# Redesigning a nanobody against a phage tail assembly chaperone

The target was the phage tail assembly chaperone protein (TAC) from the Terrabacteria group.

Target sequence: MINDIRPKTITINLDRERHLKFDLNAFAELEEIYGDFETAMNEMTKGSIKAVRAILWAGLVHEDDSLTIKQVGSMTDMSNISYVVETISKAISEAMPKVDEKNA

Starting nanobody, numbered sequentially along the chain: EVQLVESGGGLVQPGGSLRLSCTASGMLFGVLEMGWYRQAPGNQRELAATILVSGSIKYADSVKGRFTISRDKNTVYLQMNSLKPEDTAVYYCHLEQFSSTYRIGRYWGQGTQVTVSS

The predicted pose of the binder on its target:
């Protein structure tokens, strides 16, 4: 059942409960840092810590615009990095339409 | 352009085992997940197993405990043990990734037949 009005946010538990939102502003921040969105995603999937905290920051700034990337980085460590990557990926995936592609 | 090449299907007796593999190649960016869907005649394609970019794994309830998915770089494997006639289906390699047009691209292999029959 699809609800009529629901925030397009995903909860993430860091230093406290926070809410990820990947709107156009979030994508614009990533484009500024990496040149394009695909580069940011590729770096994250390759294990780049810089990419993970930048992407996490971009998703949090809508709720707390005082955050810096370093402050966001201090909320994560090796013990929760997999949870962070999974949660970020879920939030970004829900912000985009899925399209079945024709294979080569 | 993404290509997915599956192998490992075949005919097996009930209780038997098969190992499927799929290698992804081409323009791979931000791979979100790789895995396997299956489709029996007359049915909709359904998830069998998938592994997420985080390393987390999802299984359909019908295969839990019998199938094991693993990934090595751009190759994903599905170890299928204790096979049942109900597992007879075409198994499709599946990949999702981000695209430059701010979409999630879903890609499918051509499928490999698994037949479990006496």
């Amino acid at each position: 059942m699809i609800n009529d009005i629901r925030p397009k946010t995903i909860t993430i538990n860091l230093d406290r409960e926070r809410h990820l939102k990947f709107d156009l502003n979030a994508f614009a921040e990533l484009e500024e840092i990496y040149g394009d969105f695909e580069t940011a995603m590729n770096e994250m999937t390759k294990g780049s810590i810089k990419a993970v905290r930048a992407i996490l920051w971009a998703g949090l700034v809508h709720e707390d615009d005082s955050l810096t990337i370093k402050q966001v980085g201090s909320m994560t460590d090796m013990s929760n990095i997999s949870y962070v990557v999974e949660t970020i990926s879920k939030a970004i995936s829900e912000a985009m339409p899925k399209v079945d592609e024709k294979n080569a | 352009e993404v290509q997915l090449v599956e192998s490992g299907g075949g005919l097996v007796q009930p209780g038997g085992s098969l190992r499927l593999s799929c290698t992804a190649s081409g323009m791979l960016f931000g791979v979100l997940e790789m895995g396997w869907y299956r489709q029996a005649p007359g049915n909709q394609r359904e998830l069998a197993a998938t592994i997420l970019v985080s390393g987390s794994i999802k299984y359909a309830d019908s295969v839990k405990g019998r199938f094991t998915i693993s990934r090595d770089k751009n190759t994903v494997y599905l170890q299928m043990n204790s096979l049942k006639p109900e597992d007879t289906a075409v198994y499709y390699c599946h990949l999702e990734q981000f695209s430059s047009t701010y979409r999630i691209g879903r890609y499918w292999g051509q499928g490999t037949q698994v037949t479990v029959s006496s």

All structures and outcomes here were computed, not measured, with each effect resting on how a structure prediction model rated the interface.

## V53Y/S99Y

With V53Y/S99Y in place, predicted binding was far weaker than for the starting design. Binder V53, in CDR2, had rested against target T45, while S99, in CDR3, had only grazed target F37 and E38. The mutant could not be placed reliably on the target. Perhaps one of the tyrosines lacked room, but there were no trustworthy contacts to check.

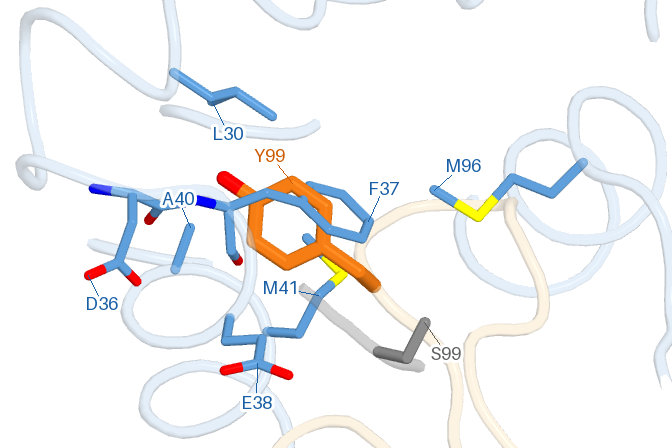
S99Y, overlaid on the earlier design's pose, is shown near target F37, E38 and M41, with the old side chain gray, the new one orange and target residues blue. Here and below, any dashes link polar atoms that lie close in one sampled model; the text counts only contacts that most of the models share.

## L52R/G105L

L52R/G105L presumably made the binder far superior to the starting design. In CDR2, L52 had hardly reached target E86, whereas arginine lay against it and formed a salt bridge, pairing opposite charges. In CDR3, leucine gave position 105 a side chain to rest on target E101. Binder S54 also gained contact with target V85, although S56 lost its hydrogen bond to E86. Either swap could have driven the gain, and both were kept in the working design.

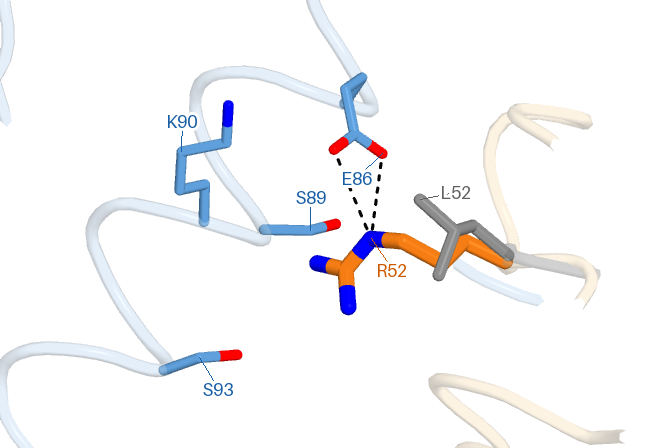
L52R is shown with target E86, S89, K90 and S93.

## L32F/S54E/L105V

Given L32F/S54E/L105V, the model expected sharply diminished binding compared with the working design. Binder F32, in CDR1, leaned more firmly on target S89 and S93, and V105 still met target E101. However, E54 replaced serine's hydrogen bond to target E86 with a nearby like charge, and binder R52 lost its salt bridge there. Repulsion was a plausible cause, though it was not tested alone.

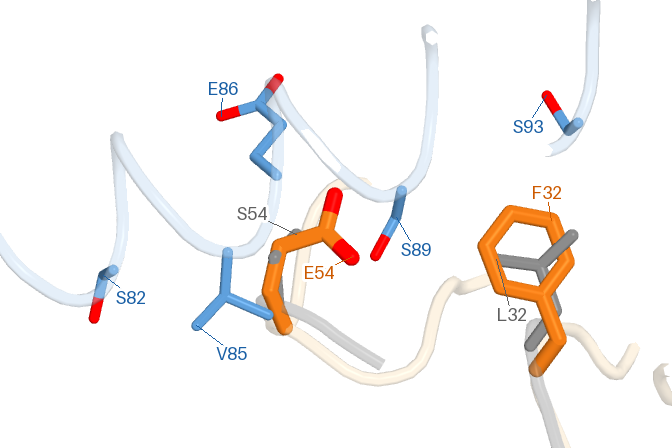
S54E and L32F are shown with target V85, E86, S89 and S93.

## V31L/R106Y

With V31L/R106Y, computed binding was much weaker than for the working design. Binder L31, in CDR1, added contact and a backbone hydrogen bond with target T45. In CDR3, Y106 kept arginine's backbone bonds to target V99 and E101, but a neutral ring could not keep the salt bridge to D100. The bridge from binder E96 to target K98 also vanished, suggesting that lost charge pairing outweighed the new contact.

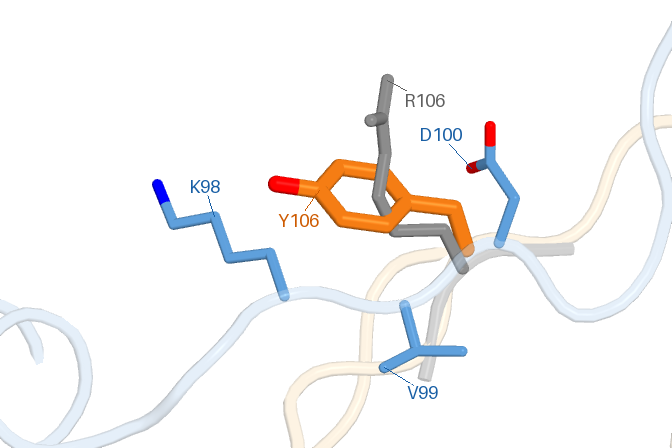
R106Y is shown with target K98, V99 and D100.

## L32Y/F98S

L32Y/F98S presumably left the binder inferior to the working design. Binder F98, in CDR3, had sat among target F37, M41, I92 and M96, a hydrophobic patch. The small, polar serine reached only F37. Binder Y32 picked up M41 and I92, but apparently could not make up for the missing ring.

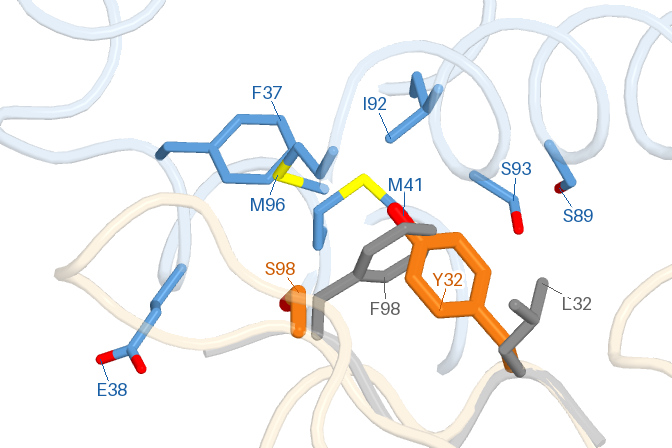
F98S and L32Y are shown with target F37, M41, I92 and M96.

## S56G/S99K/Y102H

Given S56G/S99K/Y102H, predicted binding fell steeply from that of the working design. Binder S56 and S99 had made only glancing contacts, but Y102, in CDR3, had lain against target F27, F37 and M96 while hydrogen-bonding to E31. No dependable pose emerged for the mutant. Histidine may have been too small and polar, although a long side chain at 99 was also suspect, since the S99Y mutant had likewise lacked a pose.

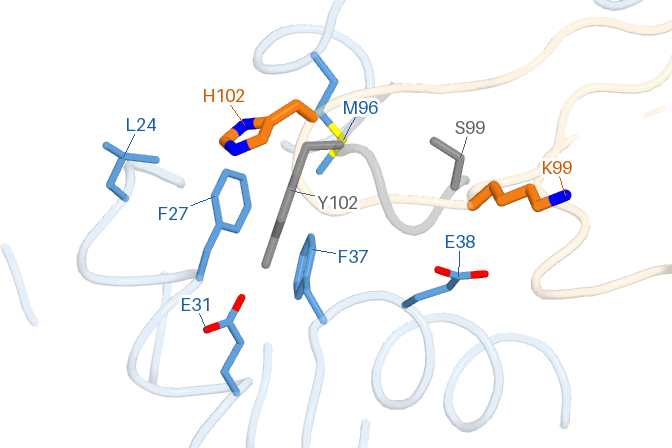
Y102H and S99K are shown with target F27, E31, F37, E38 and M96.

## G30A/I57T/Q97K

With G30A/I57T/Q97K, modelled binding was stronger than for the working design. In CDR1, A30 settled against target M41 and N42, which glycine had only brushed, and made a backbone hydrogen bond to N42. In CDR3, K97 formed a salt bridge with target E38, where glutamine had had no steady partner, while binder S100 let go of E38. Position 57 made no lasting contact either way. The new packing and charge pair were the likelier contributors, and all three swaps joined the working design.

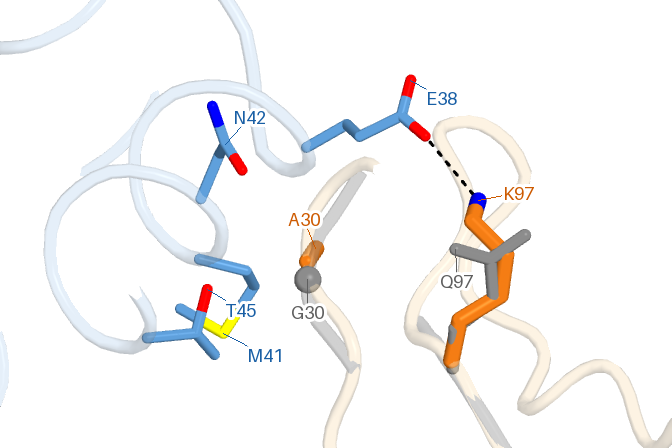
G30A and Q97K are shown with target E38, M41, N42 and T45.

## F29S/F98W/I104V

F29S/F98W/I104V presumably made the binder superior to the working design. Binder W98 covered more of the hydrophobic patch, adding target M44, T45, S89 and M96, and hydrogen-bonded to S93. Unlike phenylalanine, tryptophan has a ring NH to donate. In CDR1, S29 stayed against target N42 and added a hydrogen bond to E38, while binder S100 regained its backbone bond to E38. In CDR3, V104 preserved isoleucine's contacts, including backbone bonds to target P97 and V99. The three swaps were carried forward together.

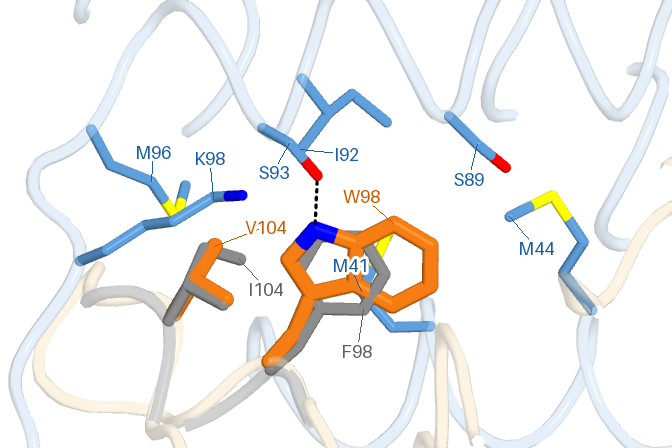
F98W and I104V are shown with target M41, M44, S89, I92, S93, M96 and K98.

## A30F/V53P/W98F

Given A30F/V53P/W98F, the model expected greatly diminished binding relative to the working design. Binder F30 reached target E38 but lost the backbone bond to N42, and P53 came away from T45. Restoring binder F98 gave up target M44, T45, S89 and the hydrogen bond to S93. The bridge between binder R52 and target E86 broke too, so the damage seemed spread across all three loops.

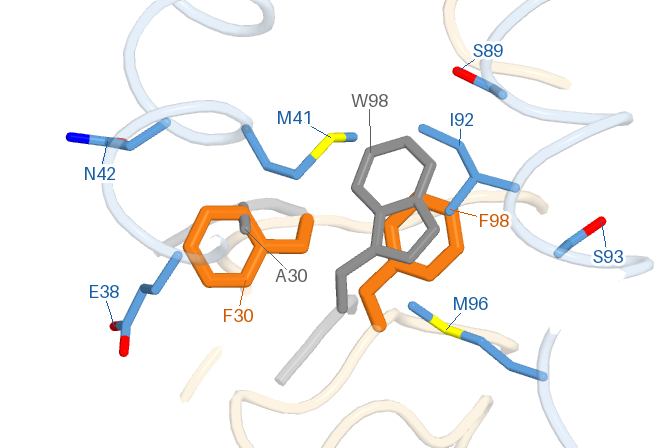
W98F and A30F are shown with target E38, M41, N42, I92 and S93.

## V53P/W98F/R106T

With V53P/W98F/R106T, predicted binding was weaker than for the working design. This time binder P53 stayed against target T45, but F98 again covered less than tryptophan and lacked its hydrogen bond. Binder T106 retained only backbone bonds, losing contact with target K98 and the salt bridge to D100. As with R106Y, the main chain held while the charge pair disappeared.

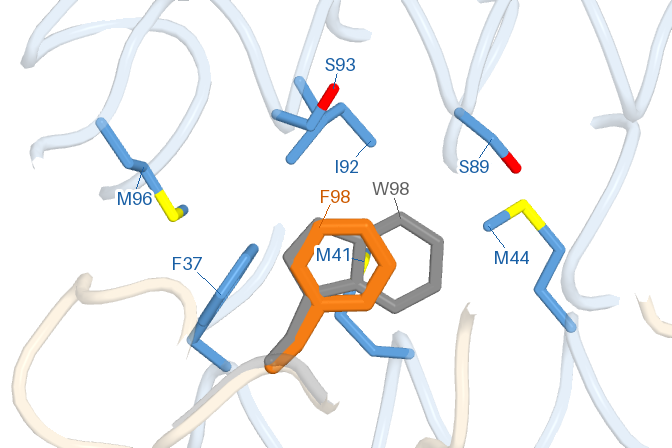
W98F is shown with target F37, M41, M44, I92 and S93.

## S29G/V53T/S54Y

S29G/V53T/S54Y presumably made the binder far inferior to the working design. Binder G29 had no hydroxyl to offer target E38, and T53 only skimmed T45. Binder Y54 reached target M44 and bonded to the backbone of T45, but gave up serine's hydrogen bond to E86. Binder W98 also lost its bond to target S93. The tyrosine's new contacts apparently did not repay these losses.

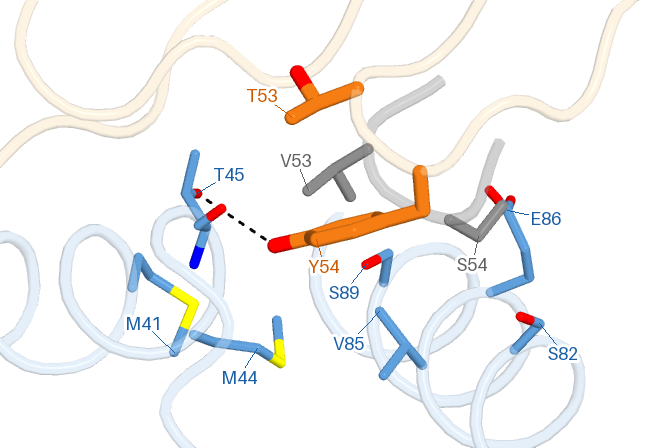
S54Y and V53T are shown with target M44, T45, V85 and E86.

## L105A/Y107A

Given L105A/Y107A, expected binding was diminished relative to the working design. Both of these CDR3 side chains had rested on target E101, and the alanines scarcely reached it. Glutamate has a nonpolar stem beneath its charge, and covering that stem with at least one of them probably helped.

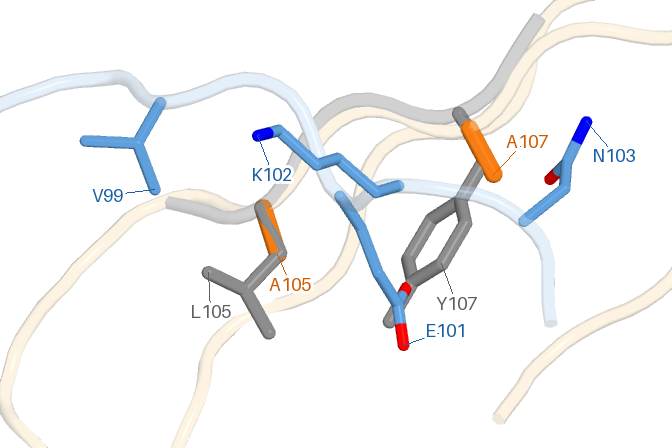
L105A and Y107A are shown with target V99, E101 and N103.

## S29G/S99T/S100Y

With S29G/S99T/S100Y, computed binding was weaker than for the working design. Binder T99 remained marginal, and Y100 kept serine's backbone bond to target E38 without adding anything. The clearest change was at binder G29, which again lost the hydrogen bond to E38 and loosened from target N42, hinting that this serine mattered.

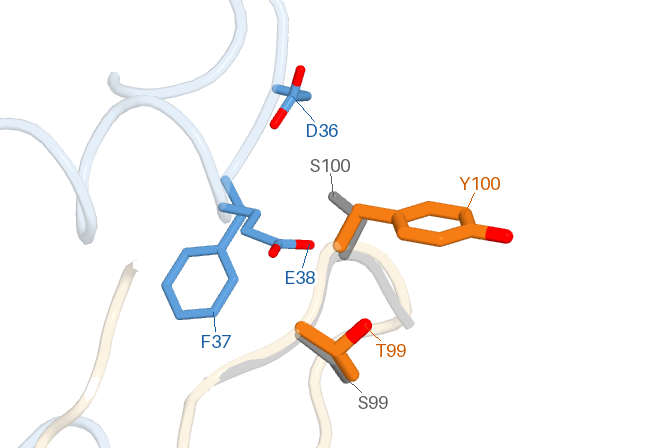
S100Y and S99T are shown with target D36, F37 and E38.

## Y102W/R103L/Y107W

Y102W/R103L/Y107W presumably left the binder inferior to the working design. In CDR3, L103 kept arginine's contacts with target P97 and V99, and W107 stayed on E101. Binder W102 still met target F27 and F37, but touched E31 without hydrogen-bonding to it. That pointed to a role for the hydroxyl of Y102, without proving one.

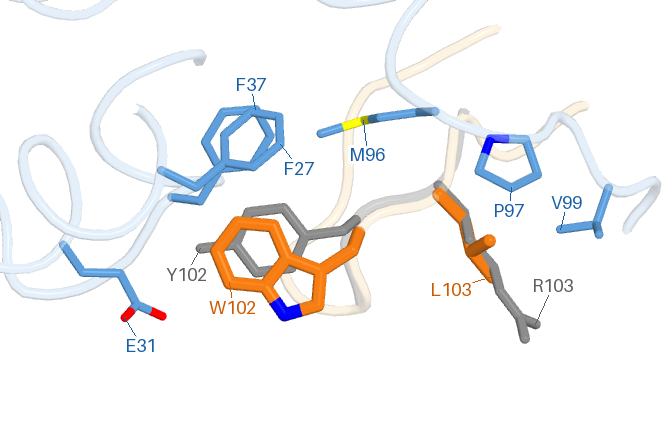
Y102W and R103L are shown with target F27, E31, F37, P97 and V99.

## V53I/W98I/R103W

Given V53I/W98I/R103W, the model expected poorer binding than for the working design. Binder I53 added target V85, and W103 added target K98. Binder I98, however, held only target F37, M41 and M96 and lost the bond to S93. A hydrophobic side chain alone seemed insufficient here without tryptophan's breadth and hydrogen bond.

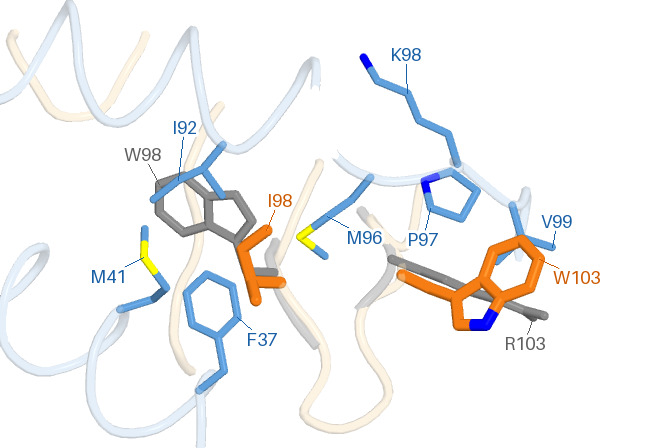
W98I and R103W are shown with target F37, M41, I92, M96, K98 and V99.

## L32Y/W98A/S100V

With L32Y/W98A/S100V, predicted binding was far weaker than for the working design. Binder A98 reached only target F37 and M41. Binder Y32 met target M41 and S93, and V100 added contact with D36 and E38. As with L32Y/F98S, extra bulk nearby apparently could not replace a ring at 98.

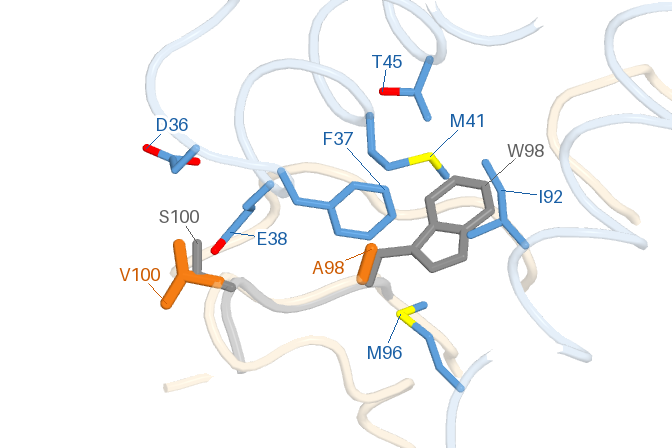
W98A and S100V are shown with target D36, F37, E38, M41 and I92.

## S29P/S56T/Y102G

S29P/S56T/Y102G presumably made the binder much inferior to the working design. Binder T56 gained a hydrogen bond to target E86, but P29 lost the one to E38. Binder G102 gave up tyrosine's bond to target E31 and its close fit with F27 and F37. Binder W98 picked up target F27 while leaving M44 and S89, perhaps drifting into the vacated space.

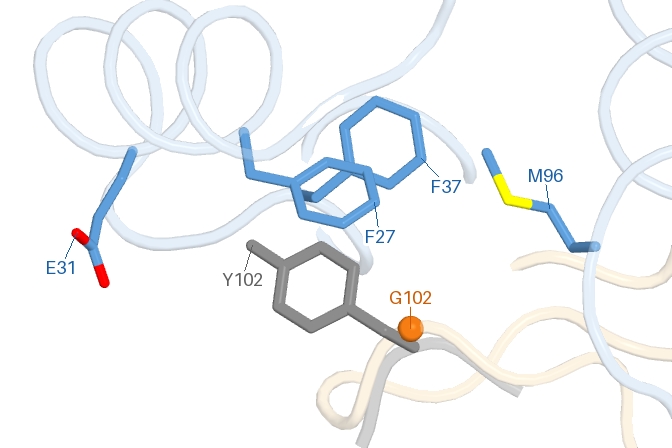
Y102G is shown with target F27, E31, F37 and M96.

## What this target wants from a binder

The best design carried F29S/G30A/L52R/I57T/Q97K/F98W/I104V/G105L. It had a confidently modelled interface and was predicted to bind far better than the starting nanobody.

Final sequence: EVQLVESGGGLVQPGGSLRLSCTASGMLSAVLEMGWYRQAPGNQRELAATIRVSGSTKYADSVKGRFTISRDKNTVYLQMNSLKPEDTAVYYCHLEKWSSTYRVLRYWGQGTQVTVSS

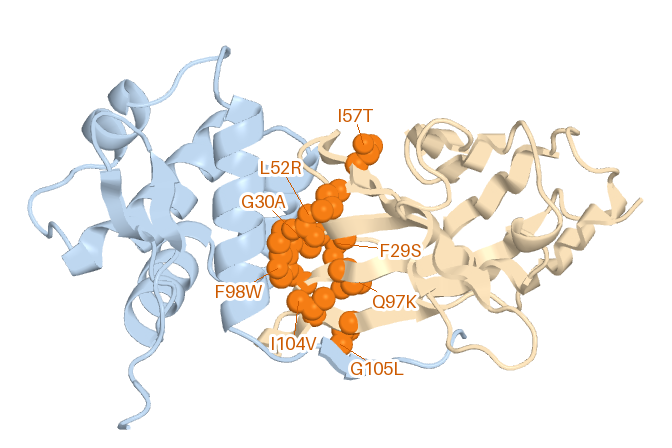
The whole final complex is shown with the target pale blue, the binder pale orange and the side chains that differ from the start as orange spheres.

Because swaps always came in groups, the preferences at single positions remained inferences. The predictions favored two aromatic anchors in CDR3: W98, covering the target patch around F37, M41, I92 and M96 and bonding to S93, and Y102, meeting target F27 and F37 and bonding to E31.

They also favored complementary charges, pairing binder R52 with target E86, binder K97 with target E38, binder R106 with target D100, and binder E96 with target K98. Binder V104 and R106 bonded backbone to backbone with the target stretch from P97 to E101, while binder L105 and Y107 supplied bulk against E101.

Elsewhere on the binder, the predictions favored small residues: serines at 29 and 54 to hydrogen-bond with target E38 and E86, alanine at 30 against target M41 and N42, and valine at 53 against target T45. They argued against shrinking either aromatic anchor, removing the charge at 106, placing an acid beside target E86 and, more tentatively, adding bulk at 32 or 99.